Antibody substitutions against a helix-turn-helix protein

The target is a helix-turn-helix domain-containing protein from Bacilli, or possibly one domain of it. Its site consists of helices and adjoining loops that mix charged and hydrophobic side chains.

Target sequence: MTVNVPIEFNQEIIEELVQLTKQRIEEEESKQSKAKELPPYPTRKQLKQQLKIGDTRLNNWIDHGLKVIPFGKETRFDREDVKQFLDSLKI

Starting antibody Fv: VH: QVQLVQSGAEVKKPGSSVKVSCKASGGTSNFITISWVRQAPGQGLEYLGWIFPGRDNTKYNEKFKGRVTITADKSTSTAYMELSSLRSEDTAVYYCARGRLEGFGPIILQYWGQGTMVTVSS VL: DVVMTQSPLSLPVTLGQPASISCRSSQSLLDDEGNTYLYWFQQRPGQSPRRLIYKASERASGVPDRFSGSGSGTDFTLKISRVEAEDVGVYYCMQGYETPYTFGQGTKLEIK

Predicted starting complex, target first:
């Protein structure tokens, strides 16, 4: 038997709803942040900006086997290869 | 505690080849860089090249172009350096040294092997 | 190739006194992240080399604090504040900026 009692919104329920709403907003902002991932074939500049690295470090990664894609005068990278290369640095 | 153990001393004739091994013990990491450095008797240190086993990628000192080959076997945590067409001036102690490509910075030649004496004489 | 030049090549020192070794590179070893690829190694008689300093001034693990490195760009110095008997050996600077990595000629430190 279920007893039907009118449930009033109290201060605790309101605060919980506010907190859940804040959590939802933070989750959506995180998803939007992740939408700024590298393009599939980033340029040197895009890779440096996204990873916050300098030219010397990127050149060192290339020397250690990060693959490059010749694109006429410019160099491109494969986003998946960058991930695999960084995975090889994990401890 | 990382330890690098190299193969034993070798005596070789001019024109032959030598292959020195370097086994890492006490733990292995996929981003370990293994370098090779030599020292002729009474002389300074000379860099030969390195291998990054995580990508099987190598870089050589061009002075030794065509004579040096560096390889690694990840399953045994062992790197190899082969020097061909040996000359008397290749007589030296050959060292392996381990570093790591720390995520955003190089740490090189952190740990050294005991050295392998290679003597080239007729 | 980057040329590394050490001075002095021979350094007799009295126990307990300071020692200073200079190293000069033919080009800057400073990168665009602010890292300097200058290393110091110690080789005691009959032993393998041992890394003392990396990034010009960072002491490697287990290196006594009487060893210090300084400098940037092309001019670098290794200092030993008080030389001890165990410090006898040959000291090498090395650049790790551009392959092939290259060493200085070495500085032989002896107790006089």
């Amino acid at each position: 038997m279920t007893v039907n009692v009118p449930i009033e919104f109290n201060q605790e329920i309101i605060e919980e709803l506010v907190q859940l709403t804040k959590q939802r907003i933070e989750e959506e902002e995180s998803k939007q942040s992740k939408a700024k991932e590298l393009p599939p074939y980033p340029t040197r500049k895009q890779l440096k900006q996204q990873l916050k690295i300098g030219d010397t470090r990127l050149n060192n990664w290339i020397d250690h086997g990060l693959k490059v894609i010749p694109f006429g005068k410019e160099t491109r990278f494969d986003r998946e290869d960058v991930k695999q290369f960084l995975d090889s640095l994990k401890i | 505690q990382v330890q690098l153990v190299q193969s034993g001393a070798e005596v070789k004739k001019p024109g032959s080849s030598v292959k020195v091994s370097c086994k890492a013990s006490g733990g292995t990491s996929n981003f370990i860089t293994i370098s090779w450095v030599r020292q002729a008797p009474g002389q300074g240190l000379e860099y030969l090249g390195w291998i990054f086993p995580g990508r099987d990628n190598t870089k050589y000192n061009e002075k030794f172009k065509g004579r040096v080959t560096i390889t690694a076997d990840k399953s045994t945590s062992t790197a190899y350096m082969e020097l061909s067409s040996l000359r008397s001036e290749d007589t030296a102690v050959y060292y392996c040294a381990r570093g790591r490509l720390e995520g955003f910075g190089p740490i090189i030649l952190q740990y050294w092997g005991q050295g392998t004496m290679v003597t080239v004489s007729s | 190739d980057v040329v590394m030049t050490q001075s002095p090549l021979s350094l007799p020192v009295t126990l307990g006194q300071p020692a200073s070794i200079s190293c000069r590179s033919s080009q800057s070893l400073l990168d665009d992240e602010g890292n300097t690829y200058l290393y110091w190694f110690q080789q005691r008689p009959g032993q393998s080399p041992r890394r003392l300093i990396y990034k010009a001034s960072e002491r490697a693990s287990g290196v006594p604090d009487r060893f210090s490195g300084s400098g940037s760009g092309t001019d670098f110095t290794l200092k030993i504040s008080r030389v001890e008997a165990e410090d006898v050996g040959v000291y090498y600077c090395m650049q790790g900026y551009e392959t092939p990595y290259t060493f200085g000629q070495g500085t032989k430190l002896e107790i006089k």

All structures and binding effects here come from computer modelling, and none has been measured. H: and L: mark the antibody's heavy and light chains, each numbered sequentially, while residues without a prefix belong to the target.

Initially, heavy-chain loops cover Asp63 to Gly65 and the target's C-terminal end, and CDR-L1 lies along Ile53 to Arg57. Each trial modifies the best design so far and is compared with it.

1. What does L:Asp32 to Ser do in CDR-L1? The variant is inferior by the score and is dropped. The aspartate rests against Gly54 and Asp55 and hydrogen-bonds to the Asp55 backbone, despite their like charges. Serine would remove that repulsion, but the variant cannot be placed reliably on the target, leaving the result unexplained.

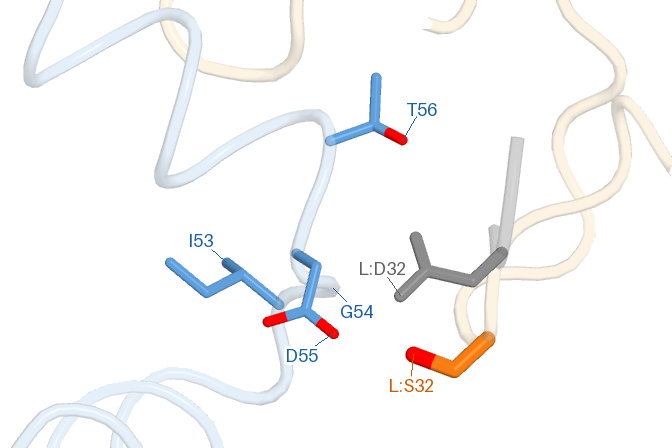
L:Asp32 to Ser, with the old side chain gray, the new one orange, and target residues Ile53, Gly54, Asp55 and Thr56 blue. Dashes in these pictures mark polar contacts in a single prediction; the text goes by what most predictions agree on, which may be fewer bonds.

2. How do H:Asn57 to Tyr in CDR-H2 and H:Gly103 to Tyr in CDR-H3 fare together? They are expected to enhance affinity, and both are kept. H:Tyr57 trades a hydrogen bond to the Asp63 backbone for packing across Asp63, His64 and Gly65. Where glycine only grazes the target, H:Tyr103 lies against Lys31, Trp61 and Leu86, hydrogen-bonds to the Leu51 backbone, and bonds through its own backbone to Arg57. Covering this largely hydrophobic patch plausibly helps, though neither substitution is tested alone.

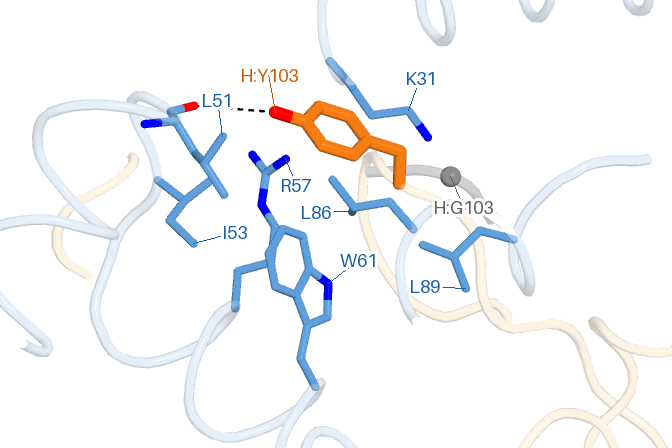
H:Gly103 to Tyr near Leu51, Arg57, Trp61 and Leu86, with the old binder overlaid on the new pose.

3. What follows from H:Glu102 to Asp in CDR-H3 with L:Tyr101 to Asp in CDR-L3? Predicted affinity falls sharply, so neither is retained. The glutamate forms a salt bridge with Arg24, and the tyrosine hydrogen-bonds to Asn60. Short aspartates might miss both partners, but there is no dependable structure to confirm this.

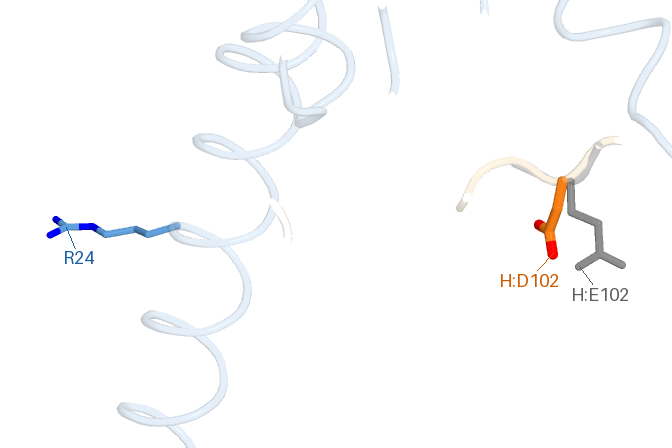
H:Glu102 to Asp, shown with Arg24.

4. What about H:Arg55 to Asn in CDR-H2 plus H:Pro106 to Tyr in CDR-H3? By the score, this pair is inferior and is set aside. Arginine pairs with Asp81, touches Phe85 and hydrogen-bonds to the Gly65 backbone, whereas asparagine bonds only to the His64 backbone. The pose shifts, and tyrosine adds His64 to proline's Asn60 contact. Losing arginine's reach and charge may outweigh that addition.

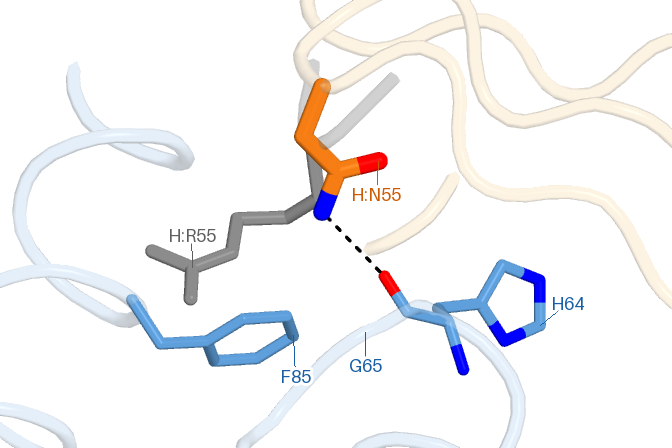
H:Arg55 to Asn near His64, Gly65 and Phe85, with the old binder overlaid on the new pose.

5. How does H:Glu102 to Gln perform alone? It is expected to reduce affinity, so glutamate stays. The neutral amide loses the Arg24 salt bridge and only brushes Glu16, Trp61 and Leu89. The antibody shifts, making new contacts with Glu12 and Gln19 that apparently do not compensate.

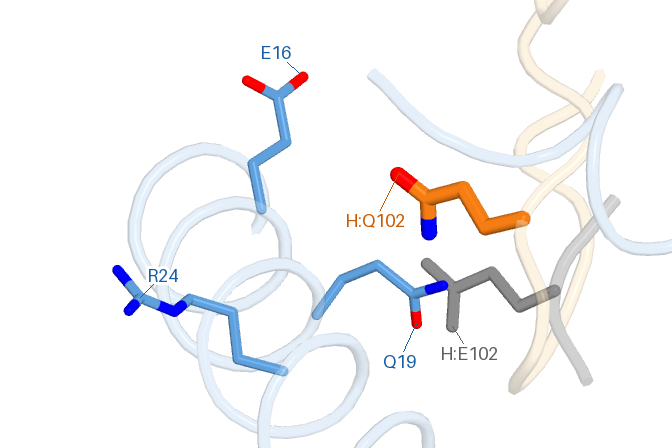
H:Glu102 to Gln, shown with Glu16, Gln19 and Arg24.

6. What happens when CDR-H3 takes both H:Leu101 to Phe and H:Glu102 to Val? The score is essentially unchanged, and neither is adopted. Phenylalanine keeps leucine's contacts with His64, Phe85 and Leu89 and adds Asn60 and Trp61. Valine cannot pair with Arg24, and in the shifted pose H:Arg55 loses its bridge to Asp81. Extra packing may offset the lost polar contacts.

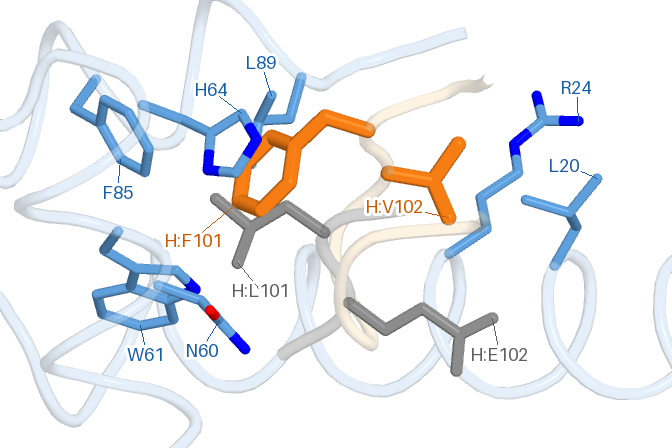
H:Leu101 to Phe and H:Glu102 to Val, shown with Arg24, Asn60, Trp61, His64, Phe85 and Leu89.

7. What is the effect of H:Arg55 to Gln with L:Glu58 to Asp in CDR-L2? The combination is far inferior by the score and is discarded. Glutamine still touches Phe85 and hydrogen-bonds to Ser88, but gives up Asp81 and Gly65. Neither light-chain residue makes lasting contact with the target, so the missing arginine is the likelier cause.

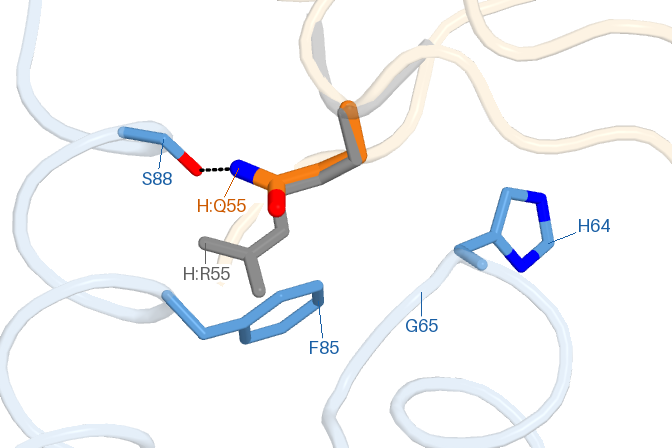
H:Arg55 to Gln near Gly65, Phe85 and Ser88, with the old binder overlaid on the new pose.

8. What does H:Phe104 to Ser do in CDR-H3? It is expected to enhance affinity and joins the best design so far. Phenylalanine lies against Glu27, while the serine's backbone hydrogen-bonds to Arg57. A bulky nonpolar ring is a poor partner for a carboxylate, and a small residue may let the loop settle more comfortably.

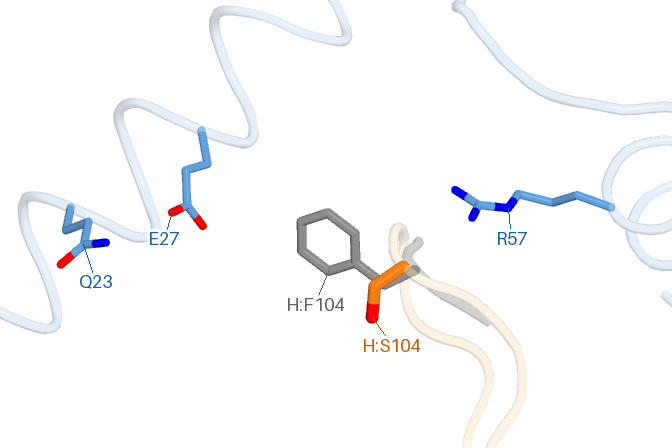
H:Phe104 to Ser, shown with Gln23, Glu27 and Arg57.

9. How does the design respond to H:Lys59 to Ile in CDR-H2 and H:Glu102 to Met? A large reduction in affinity is expected, and both are dropped. Isoleucine preserves contact with Asp63 but cannot reproduce lysine's salt bridge. By now H:Glu102 merely grazes Leu89, as does methionine, which points to the lost positive charge as the more probable cause.

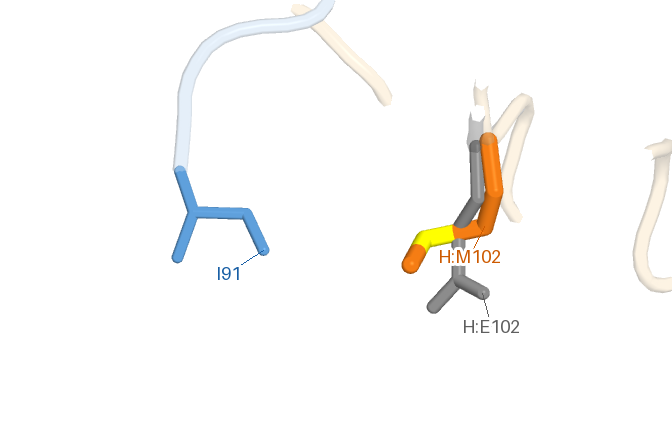
H:Glu102 to Met, shown with Ile91.

10. What comes of H:Arg55 to Tyr with L:Tyr97 to Leu in CDR-L3? The score rates this variant far inferior, so it goes no further. H:Tyr55 sits against Gly65, Gln84 and Phe85 without arginine's salt bridge or hydrogen bond. L:Leu97 still touches Thr56, though without an aromatic ring. Either loss could contribute.

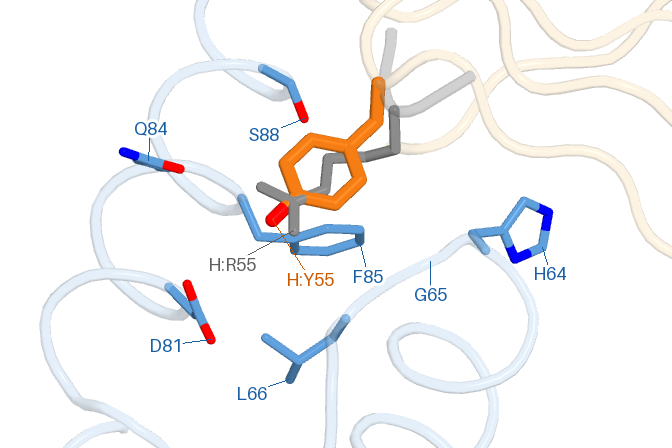
H:Arg55 to Tyr, shown with Gly65, Asp81, Gln84 and Phe85.

11. How does H:Phe52 to Lys fare in CDR-H2? This substitution is expected to reduce affinity greatly, and phenylalanine remains. Its ring rests against His64, where a flexible, charged chain is probably a poor replacement. The variant's pose is too uncertain to show what lysine does.

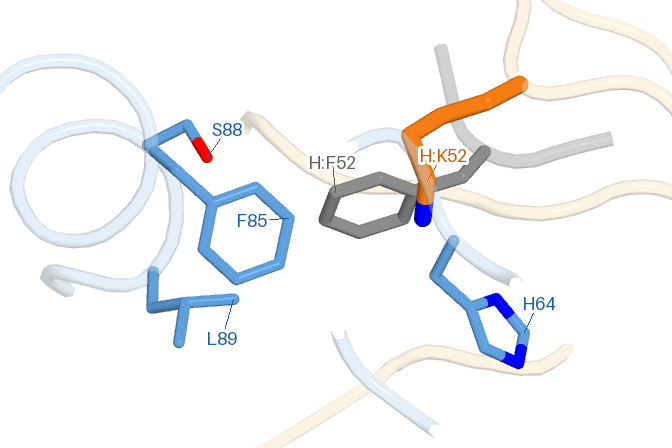
H:Phe52 to Lys, shown with His64, Phe85, Ser88 and Leu89.

12. What about H:Phe31 to Asn in CDR-H1 with L:Tyr97 to Phe? The pair is superior by the score, and both are carried forward. H:Asn31 keeps the Leu89 contact but releases Lys90 and Ile91, L:Phe97 stays against Thr56, and H:Phe52 gains contact with Ser88. A smaller residue may fit better beside the target's tail, but the contacts do not clearly explain the gain or assign it to either substitution.

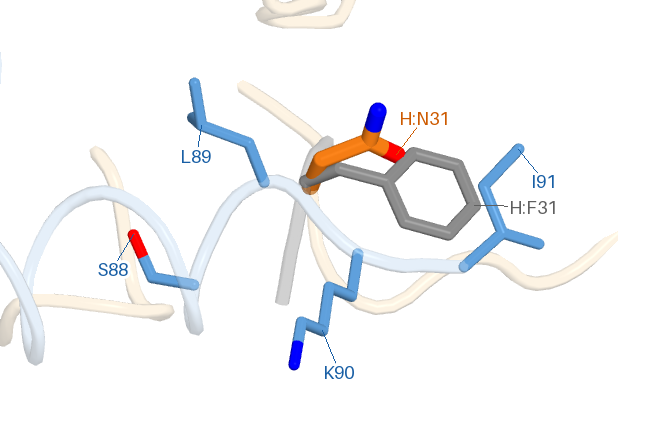
H:Phe31 to Asn, shown with Ser88, Leu89, Lys90 and Ile91.

13. What follows from L:Asp31 to Glu in CDR-L1 and L:Thr99 to Ile in CDR-L3? Together they are expected to reduce affinity markedly, and neither is kept. The longer acid exchanges packing against Thr56 for a salt bridge with Arg57, while isoleucine, like threonine, hardly reaches the target. Meanwhile L:Asp32 loses its bridge to Lys48, L:Tyr37 leaves Thr56, and L:Tyr101 loses its bond to Asn60. The new bridge seems insufficient to repay this wider disturbance.

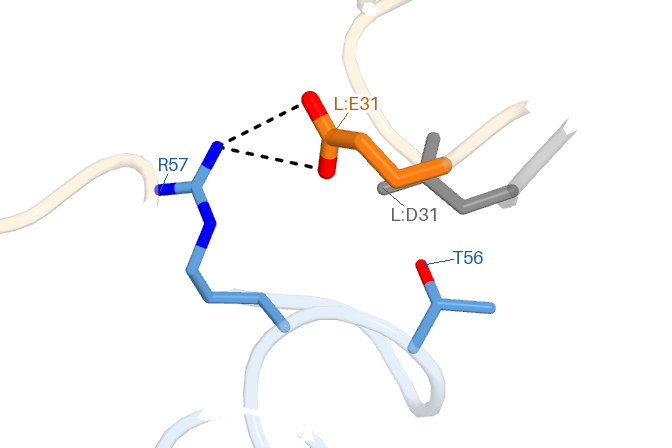
L:Asp31 to Glu near Thr56 and Arg57, with the old binder overlaid on the new pose.

14. What is the effect of L:Asp32 to His? Predicted affinity stays about level, so aspartate is retained. Histidine makes no persistent contact, giving up Lys48, Gly54 and the Asp55 backbone. Relief of the repulsion from Asp55, along with a new hydrogen bond from H:Asn31 to the Leu89 backbone, may balance this. Removing the charge is no guarantee, however, as serine shows in trial 1.

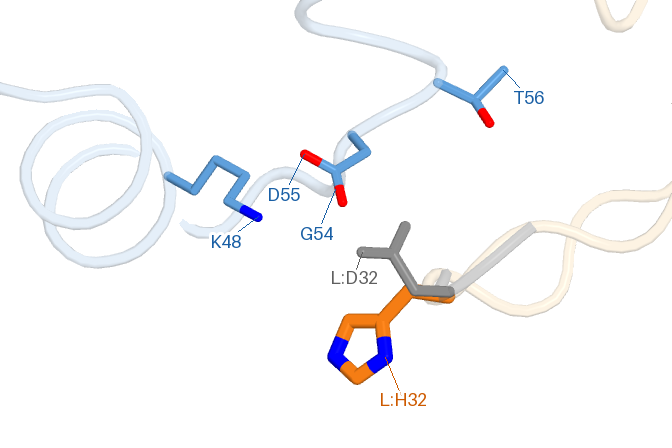
L:Asp32 to His, shown with Lys48, Gly54, Asp55 and Thr56.

15. How do H:Arg55 to Lys and H:Ser104 to Asp perform together? They are far inferior by the score and are not adopted. Lysine keeps the positive charge and touches Phe85 and Ser88, yet misses Asp81 and the Gly65 backbone. Aspartate, like serine at this stage, only skims Arg57, and L:Phe97 loses Thr56. Arginine's branched guanidinium group may matter beyond its charge, although the added acid could also be costly.

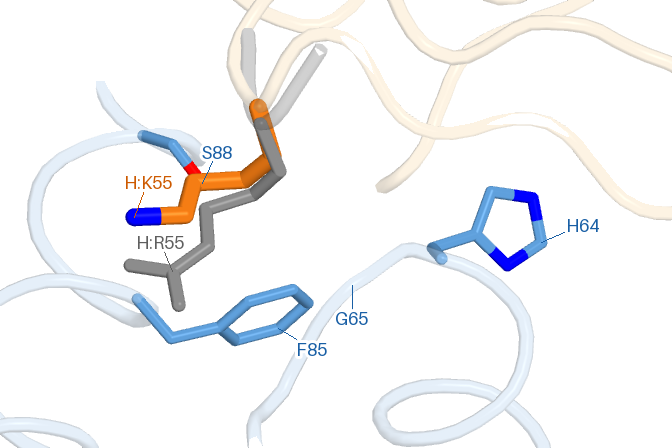
H:Arg55 to Lys near Gly65, Phe85 and Ser88, with the old binder overlaid on the new pose.

The best design overall comes from trial 12 and carries H:Phe31 to Asn, H:Asn57 to Tyr, H:Gly103 to Tyr, H:Phe104 to Ser and L:Tyr97 to Phe. It is far superior to the start by the score, and its interface is predicted with confidence.

Final sequence: VH: QVQLVQSGAEVKKPGSSVKVSCKASGGTSNNITISWVRQAPGQGLEYLGWIFPGRDYTKYNEKFKGRVTITADKSTSTAYMELSSLRSEDTAVYYCARGRLEYSGPIILQYWGQGTMVTVSS VL: DVVMTQSPLSLPVTLGQPASISCRSSQSLLDDEGNTYLYWFQQRPGQSPRRLIYKASERASGVPDRFSGSGSGTDFTLKISRVEAEDVGVYYCMQGFETPYTFGQGTKLEIK

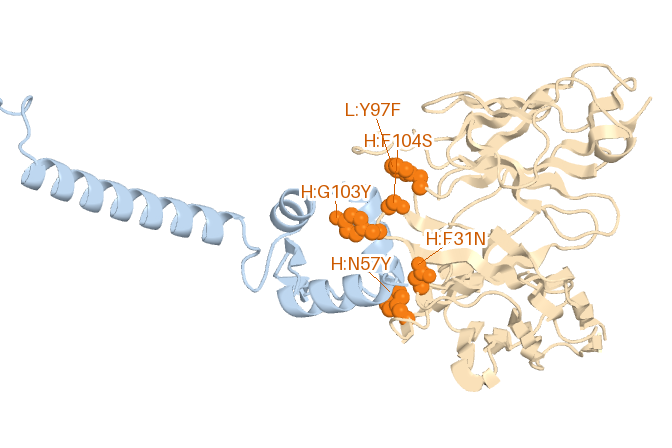
The final complex, with the target pale blue, the antibody pale orange and side chains that differ from the start as orange spheres.

The predictions favor aromatic and hydrophobic packing from the heavy chain: H:Trp50, H:Phe52 and H:Tyr57 around His64, H:Leu101 against Phe85 and Leu89, and H:Tyr103 against Trp61 and Leu86. Beside these, they favor H:Arg55 facing Asp81 and H:Lys59 facing Asp63. Every variant replacing either basic residue is inferior, although each also carries a second substitution. Small polar side chains suit the design at H:Ser104 and, less certainly, H:Asn31.

On the light chain, the favored arrangement pairs acidic L:Glu33 with Arg57, surrounds Thr56 with L:Asp31, L:Tyr37 and L:Phe97, and lets L:Tyr101 hydrogen-bond to Asn60. The predictions argue against replacing the H:Phe52 ring with lysine, treating lysine as equivalent to H:Arg55, or gaining a salt bridge at the expense of the surrounding contacts.